The target is acyl carrier protein from Alphaproteobacteria.

Target sequence: MTVSTTAIEAIIRDEIRSAQADRPTAKAGWEPQVDSLIMVSIAIRIEEEFNVKLPEAAMPPGGFDDENSCVAVFTQRVVELLDKQQAQQQPEGEKVL

Starting binder sequence: QNLSKKEKRRRKRRKMMYYGDKFEDRIFEAAEVVESEEELLEQIELIMEDILAEVAEEEGEEDFYEAMRLYLRLAKDFLARIALRLKRRRQ

In silico complex, binder last:
Amino acid sequence: MTVSTTAIEAIIRDEIRSAQADRPTAKAGWEPQVDSLIMVSIAIRIEEEFNVKLPEAAMPPGGFDDENSCVAVFTQRVVELLDKQQAQQQPEGEKVL
Amino acid sequence: QNLSKKEKRRRKRRKMMYYGDKFEDRIFEAAEVVESEEELLEQIELIMEDILAEVAEEEGEEDFYEAMRLYLRLAKDFLARIALRLKRRRQ
């Protein structure tokens, strides 16, 4: 399965915006733009769309102050996981000596 | 007939918000009576156990339980810091 970086980013942006739309608006000024609920929603969506499991370490406990930072971090992790999956499925055939 | 995937995700998020609001409220309440950040973190672990037990009993789905467990684990340290910051600003 080949997945473009642009497609990954679009899915993450869609989930962030959908999750923010579900939030009640009356919050104190201390909430980050992407909080831990939204990060878990992204992780679930990523597992559904790309069949990878994000490690908890990919999700900072304080969330993200803005959408673009969040998209960049999660996209990078998805790319890394997809690359590792492909490398593990095709161990390099070392030359027979 | 079947709910769309988008609507199923929305329902899951709303359930998580319900339990997340309980978690926040109990953390902020605990912060008013503890004497240290370490004591607050100990109380938060007990609060997490209580809420996850309620989730297991009321919702029954393993995937939802695991999502809630992850959510609370990610939120706990941030909420602790915020609760203590707000307490000190009122003093």

All structures here are computed models of the complex, and all binding outcomes are predictions rather than measurements.

The first mutant, E24→R/F78→Y, is predicted to bind more weakly than the starting design. On binder helix 1, E24 sits near the like-charged target E31. Arginine turns that into a salt bridge but comes close to the positive target R23. On helix 3, F78 rests against target W30 and P32, whereas the tyrosine finds no lasting partner. The binder also shifts on the target, so the loss can't be assigned to either mutation alone. Neither is kept.

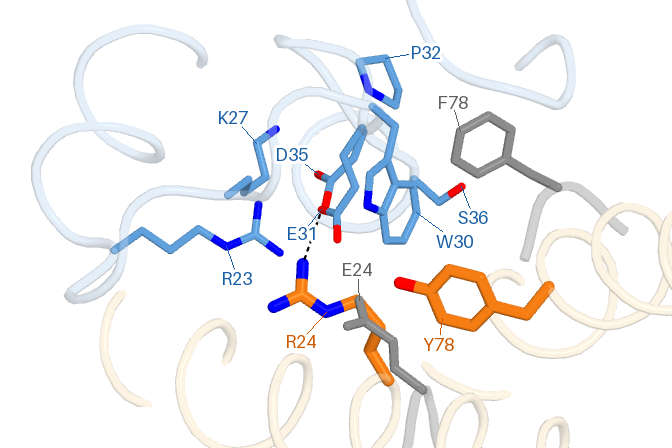
E24→R/F78→Y near target R23, W30, E31 and P32, with old side chains in gray, new ones in orange and target residues in blue. The close-ups each come from a single predicted structure, whose polar contacts are dashed; the text counts only contacts that most of the models share.

F78→L on its own is also predicted to impair binding. Leucine gives up target W30 and P32 and only grazes S36. The binder moves, and its R9 loses a salt bridge to target E15. A flat aromatic ring probably fits a tryptophan and proline surface better than a smaller, branched side chain. The starting design remains the best so far.

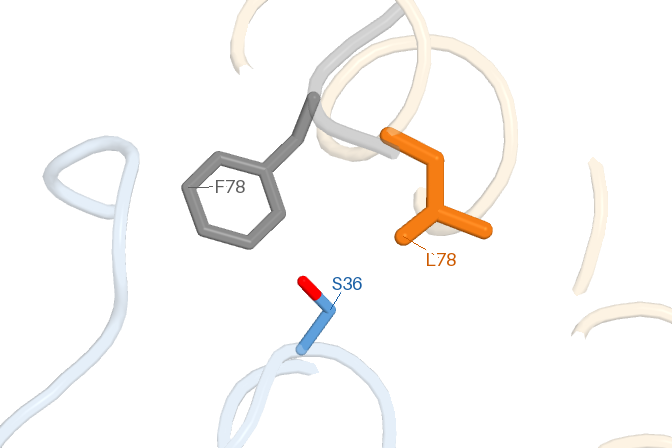
F78→L beside target S36, with the old binder laid onto the new pose.

With I82→V, further along helix 3, the modelled interface holds steady. Both side chains touch target W30, which suggests that the extra carbon of isoleucine adds little. The mutation is not carried forward.

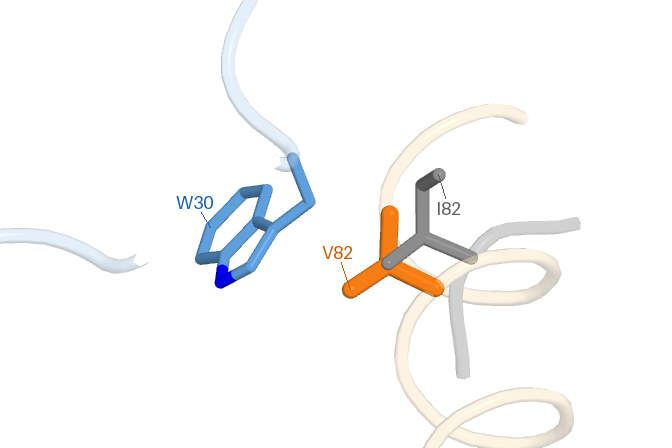
I82→V next to target W30.

L74→F, also on helix 3, is expected to give a weaker binder. Leucine lies against target M59, and phenylalanine keeps that contact while reaching M39, V40 and E56. Binder K12 and R14 even gain salt bridges, to target E48 and D22. These added contacts don't explain the loss, though the ring may be too bulky to sit comfortably. L74 stays.

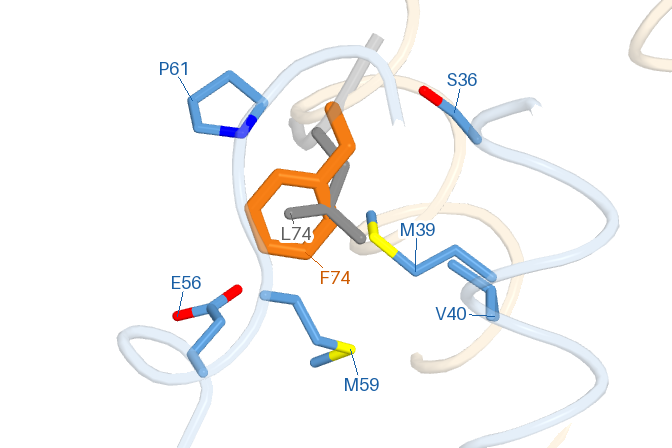
L74→F among target M39, V40, E56 and M59.

F78→Y alone leaves predicted binding about where it was. Tyrosine preserves the ring's contacts with target W30 and P32, touches G62 and forms a hydrogen bond to the W30 backbone. That bond may only repay the cost of taking the hydroxyl out of water. Tyrosine by itself therefore doesn't account for the first mutant's decline, but it offers no advantage, and F78 is retained.

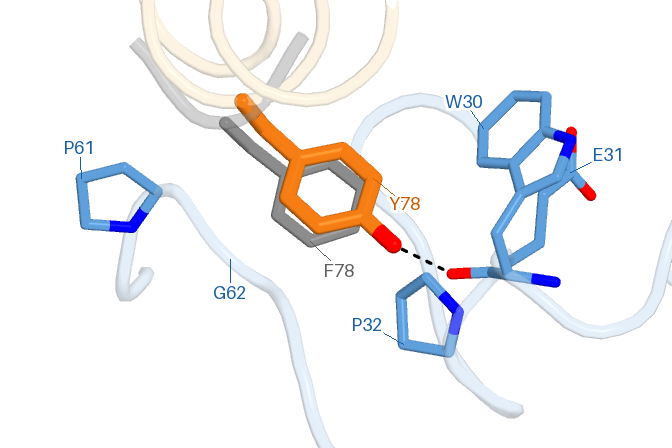
F78→Y with target W30, P32 and G62.

M17→R, on helix 1, is predicted to improve binding. Methionine contacts target D22, R23 and L37. Arginine still lies along R23 and L37 and adds a salt bridge to target D35. Its long aliphatic stem can stand in for methionine while its charged tip reaches an acid, which apparently outweighs having the positive R23 nearby. This becomes the best design so far.

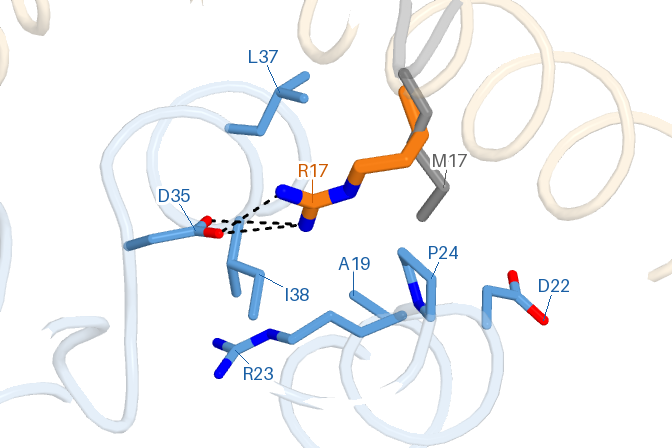
M17→R surrounded by target D22, R23, D35 and L37.

Adding D77→P to that design makes no appreciable difference to the modelled interface. The aspartate on helix 3 has no consistent contact with the target, while proline meets target P61. Any benefit from this small nonpolar contact may be offset by proline's poor fit within a helix. D77 is left in place.

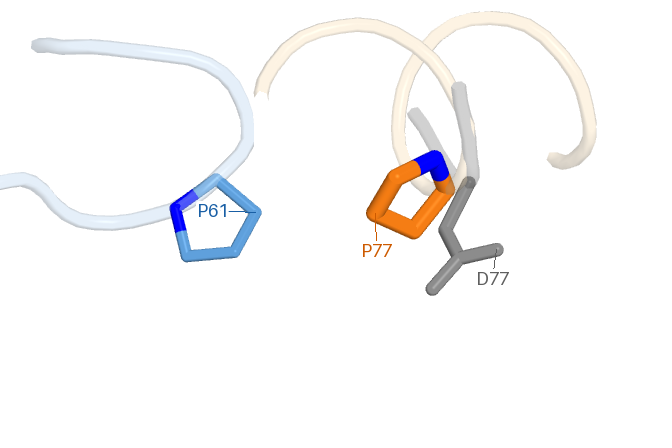
D77→P beside target P61.

With Y71→H, on helix 3, the modelled interface improves. Tyrosine sits against target S36 and L37. Histidine keeps those neighbours and adds hydrogen bonds to S36 and the backbone of L37, and binder L74 now reaches S36 too. The smaller ring seems to place its nitrogens where these polar groups can use them, something the distant hydroxyl of tyrosine may be unable to match. The best design so far now carries M17→R/Y71→H.

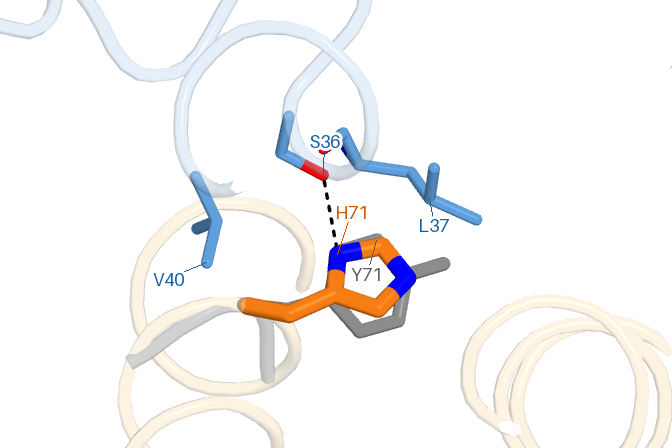
Y71→H with target S36, L37 and V40.

Next comes K5→P/E24→R, both on helix 1, and this mutant is expected to be a stronger binder. Position 5 has no steady contact with the target before or after, and proline is generally tolerated near the start of a helix. At position 24, glutamate only brushes target W30, whereas arginine settles against it, a common pairing of a cation with an aromatic ring. Meanwhile, binder R9 loses its salt bridge to target E48, and H71 its hydrogen bond to the target L37 backbone. The W30 contact is a plausible source of the gain, but neither mutation is tested alone. Both join the best design so far.

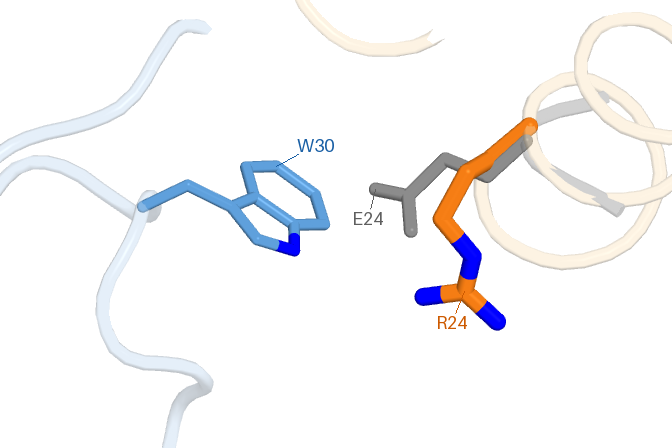
E24→R next to target W30.

A75→D/I82→V, on helix 3, is predicted to impair binding severely. The small A75 only skims target S36, but the aspartate ends up against target D22, putting negative charges together. The binder shifts, V82 loses the contact that I82 has with target W30, and binder R10 loses its salt bridge to D22. Since I82→V was harmless earlier, suspicion falls on the aspartate. The pair is dropped.

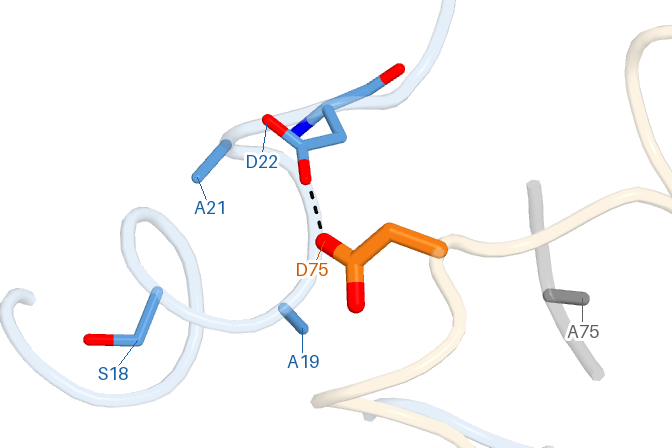
A75→D near target S18, A19, A21 and D22, with the old binder laid onto the new pose.

I82→V alone, now made on the best design so far, has essentially no effect on predicted binding. Valine reaches target W30 just as isoleucine does. This points to A75→D as the main cause of the previous drop, probably through charge repulsion and the cost of bringing a carboxylate into the interface. I82 is retained.

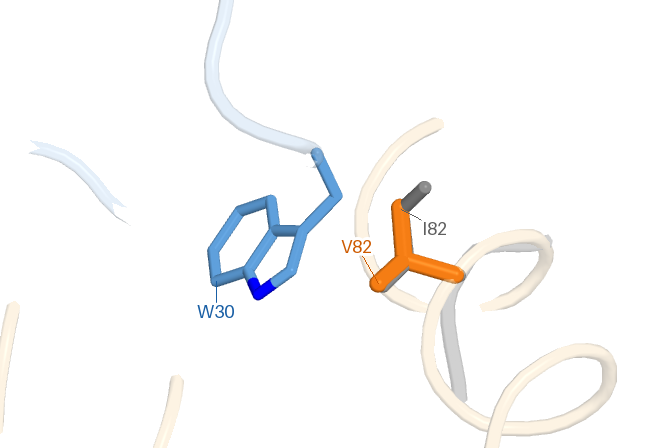
I82→V alongside target W30.

The K8→R/R11→F mutant is expected to bind about as well as the best design so far. Both positions are on helix 1, and neither engages the target with its old or new side chain. That likely explains why even trading a charge for an aromatic ring goes unnoticed. Neither mutation is adopted.

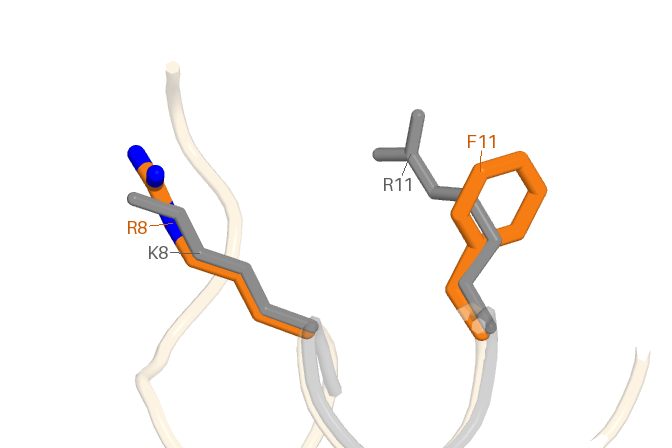
K8→R/R11→F, with no target residue close enough to be drawn.

With I82→L, the modelled interface deteriorates. Leucine still touches target W30, but binder R24 and F28 both lose hold of that ring, and binder F78 loses a contact with target G62. Isoleucine and valine branch at the beta carbon, while leucine branches one carbon further out. That change of shape may disturb how the neighbouring side chains gather around W30. I82 stays.

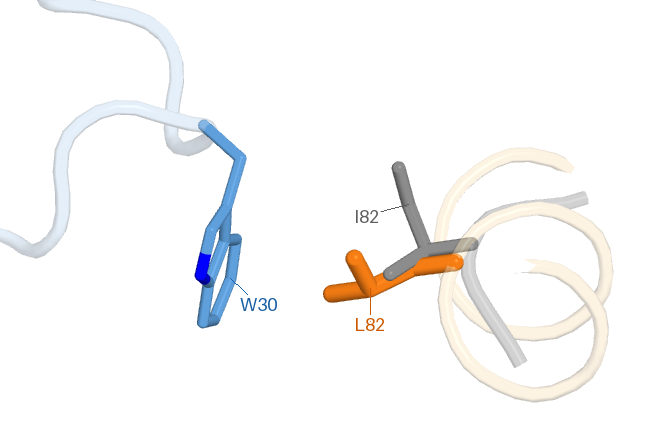
I82→L beside target W30.

Q1→P/D77→P leaves predicted binding essentially unchanged. Position 1, in the loop at the binder's N terminus, makes no regular target contact as either residue. P77 again picks up target P61, which the aspartate doesn't reach, and again no benefit shows. Both mutations are set aside.

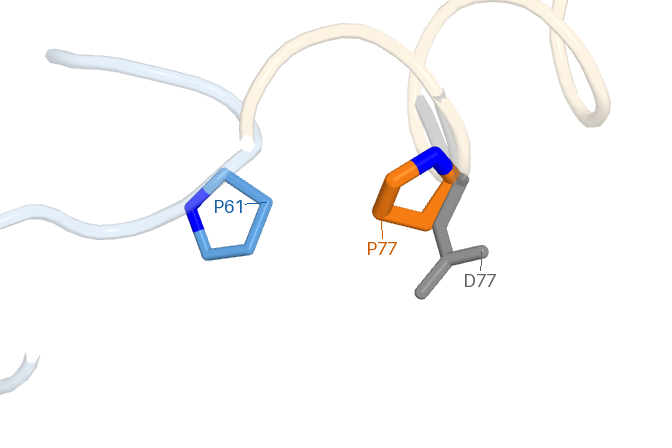
D77→P next to target P61.

F78→L, this time on the best design so far, is predicted to impair binding. Phenylalanine spans target W30, P32 and G62, and leucine holds only P32. Binder R24, F28 and L79 also come away from W30, and H71 regaining its hydrogen bond to the target L37 backbone doesn't make up for it. With leucine unfavourable in both backgrounds and tyrosine tolerated on its own, the aromatic ring appears to help organize this patch. F78 is kept.

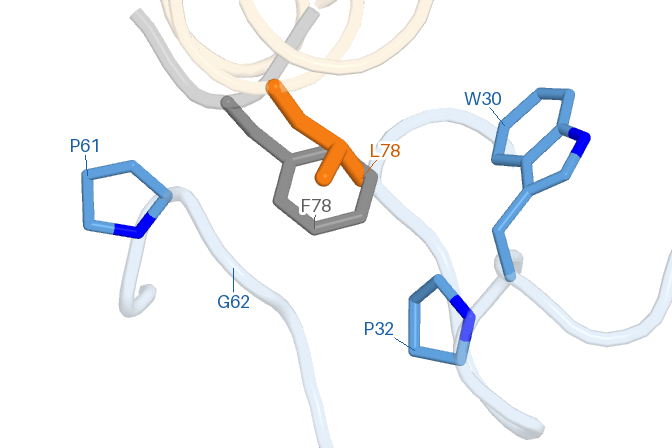
F78→L with target W30, P32, P61 and G62.

After E62→P, on helix 3, the modelled interface is about as good as before. Neither glutamate nor proline has a stable partner on the target. Binder R10 loses its salt bridge to target D22 at no evident cost, hinting that this pairing is dispensable. The mutation is not taken forward.

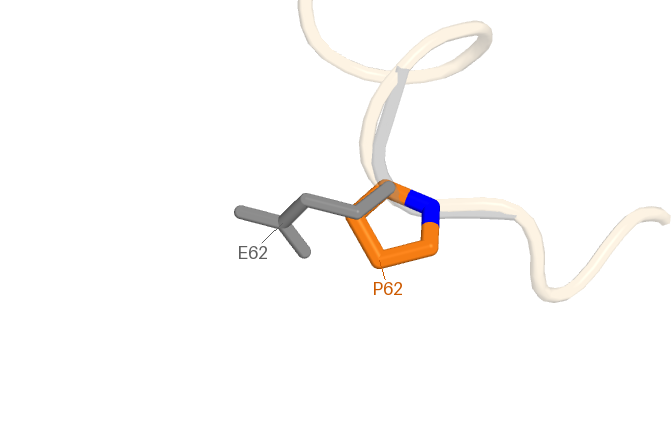
E62→P, with no target residue near enough to be shown.

L70→W, on helix 3, is expected to make a far weaker binder. Leucine fits against target V40, E56 and M59. Tryptophan keeps all of these and adds A43, while binder R13 gains a hydrogen bond to the target S18 backbone. The contacts alone don't account for so large a drop. As at position 74, a big rigid ring may crowd a site that suits leucine. L70 remains.

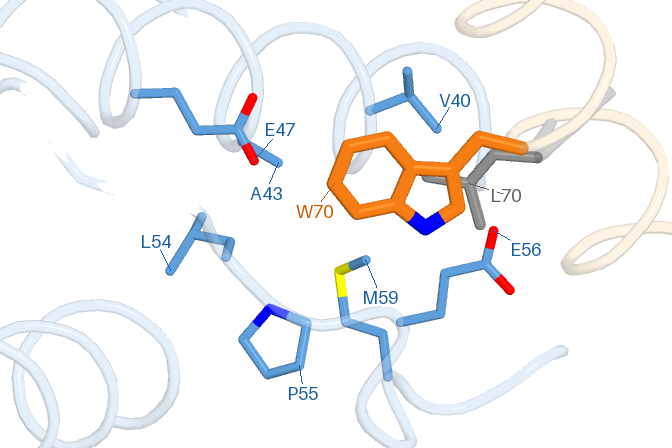
L70→W among target V40, A43, E56 and M59.

The best design overall is the starting binder with K5→P/M17→R/E24→R/Y71→H. It is predicted to bind far more strongly than the start, and its interface is modelled with confidence.

Final binder sequence: QNLSPKEKRRRKRRKMRYYGDKFRDRIFEAAEVVESEEELLEQIELIMEDILAEVAEEEGEEDFYEAMRLHLRLAKDFLARIALRLKRRRQ

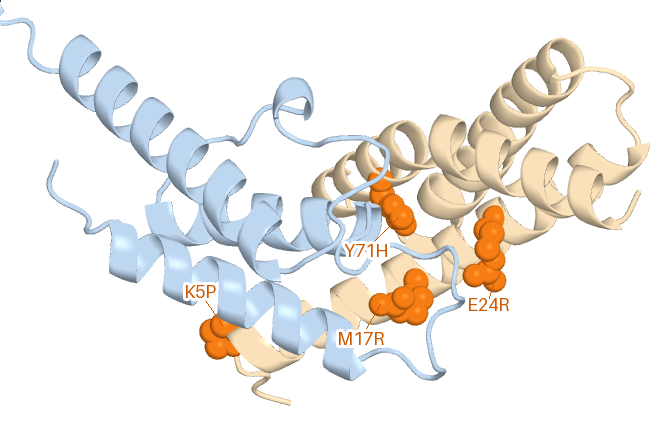
The whole final complex, with the target in pale blue, the binder in pale orange and the side chains of K5→P/M17→R/E24→R/Y71→H as orange spheres.

For this target, the predictions favor a binder that presents arginines along helix 1 and closely fitted, mostly nonpolar side chains along helix 3. Binder R9, R10 and R13 pair with the acidic patch at target E15 and D22, and M16 covers target L37 and V40, though none of these positions is varied. At binder position 17, arginine is preferred to methionine. It lies along target R23 and L37, but its salt bridge to D35 is absent from the final model, so that bridge may not be the whole reason.

Target W30 is the centre of a cluster formed by binder R24, F28, F78, L79 and I82. Here the models favor an aromatic ring at 78, either phenylalanine or tyrosine, and a beta-branched residue at 82, either isoleucine or valine. Leucine is predicted to weaken binding at both. Arginine at 24 is less certain, since it appears in one pair of mutations that helps and another that hurts.

Around target S36, L37, V40 and M59, moderate size is favored: histidine at binder position 71 to form a hydrogen bond with target S36, and leucines at 70 and 74, with binder R73 pairing with target E56 nearby. The predictions argue against large aromatics in place of those leucines, especially tryptophan at 70, even though they touch more of the target. They also argue against an acid at binder position 75, where it can end up facing target D22, and favor keeping the small, neutral alanine there.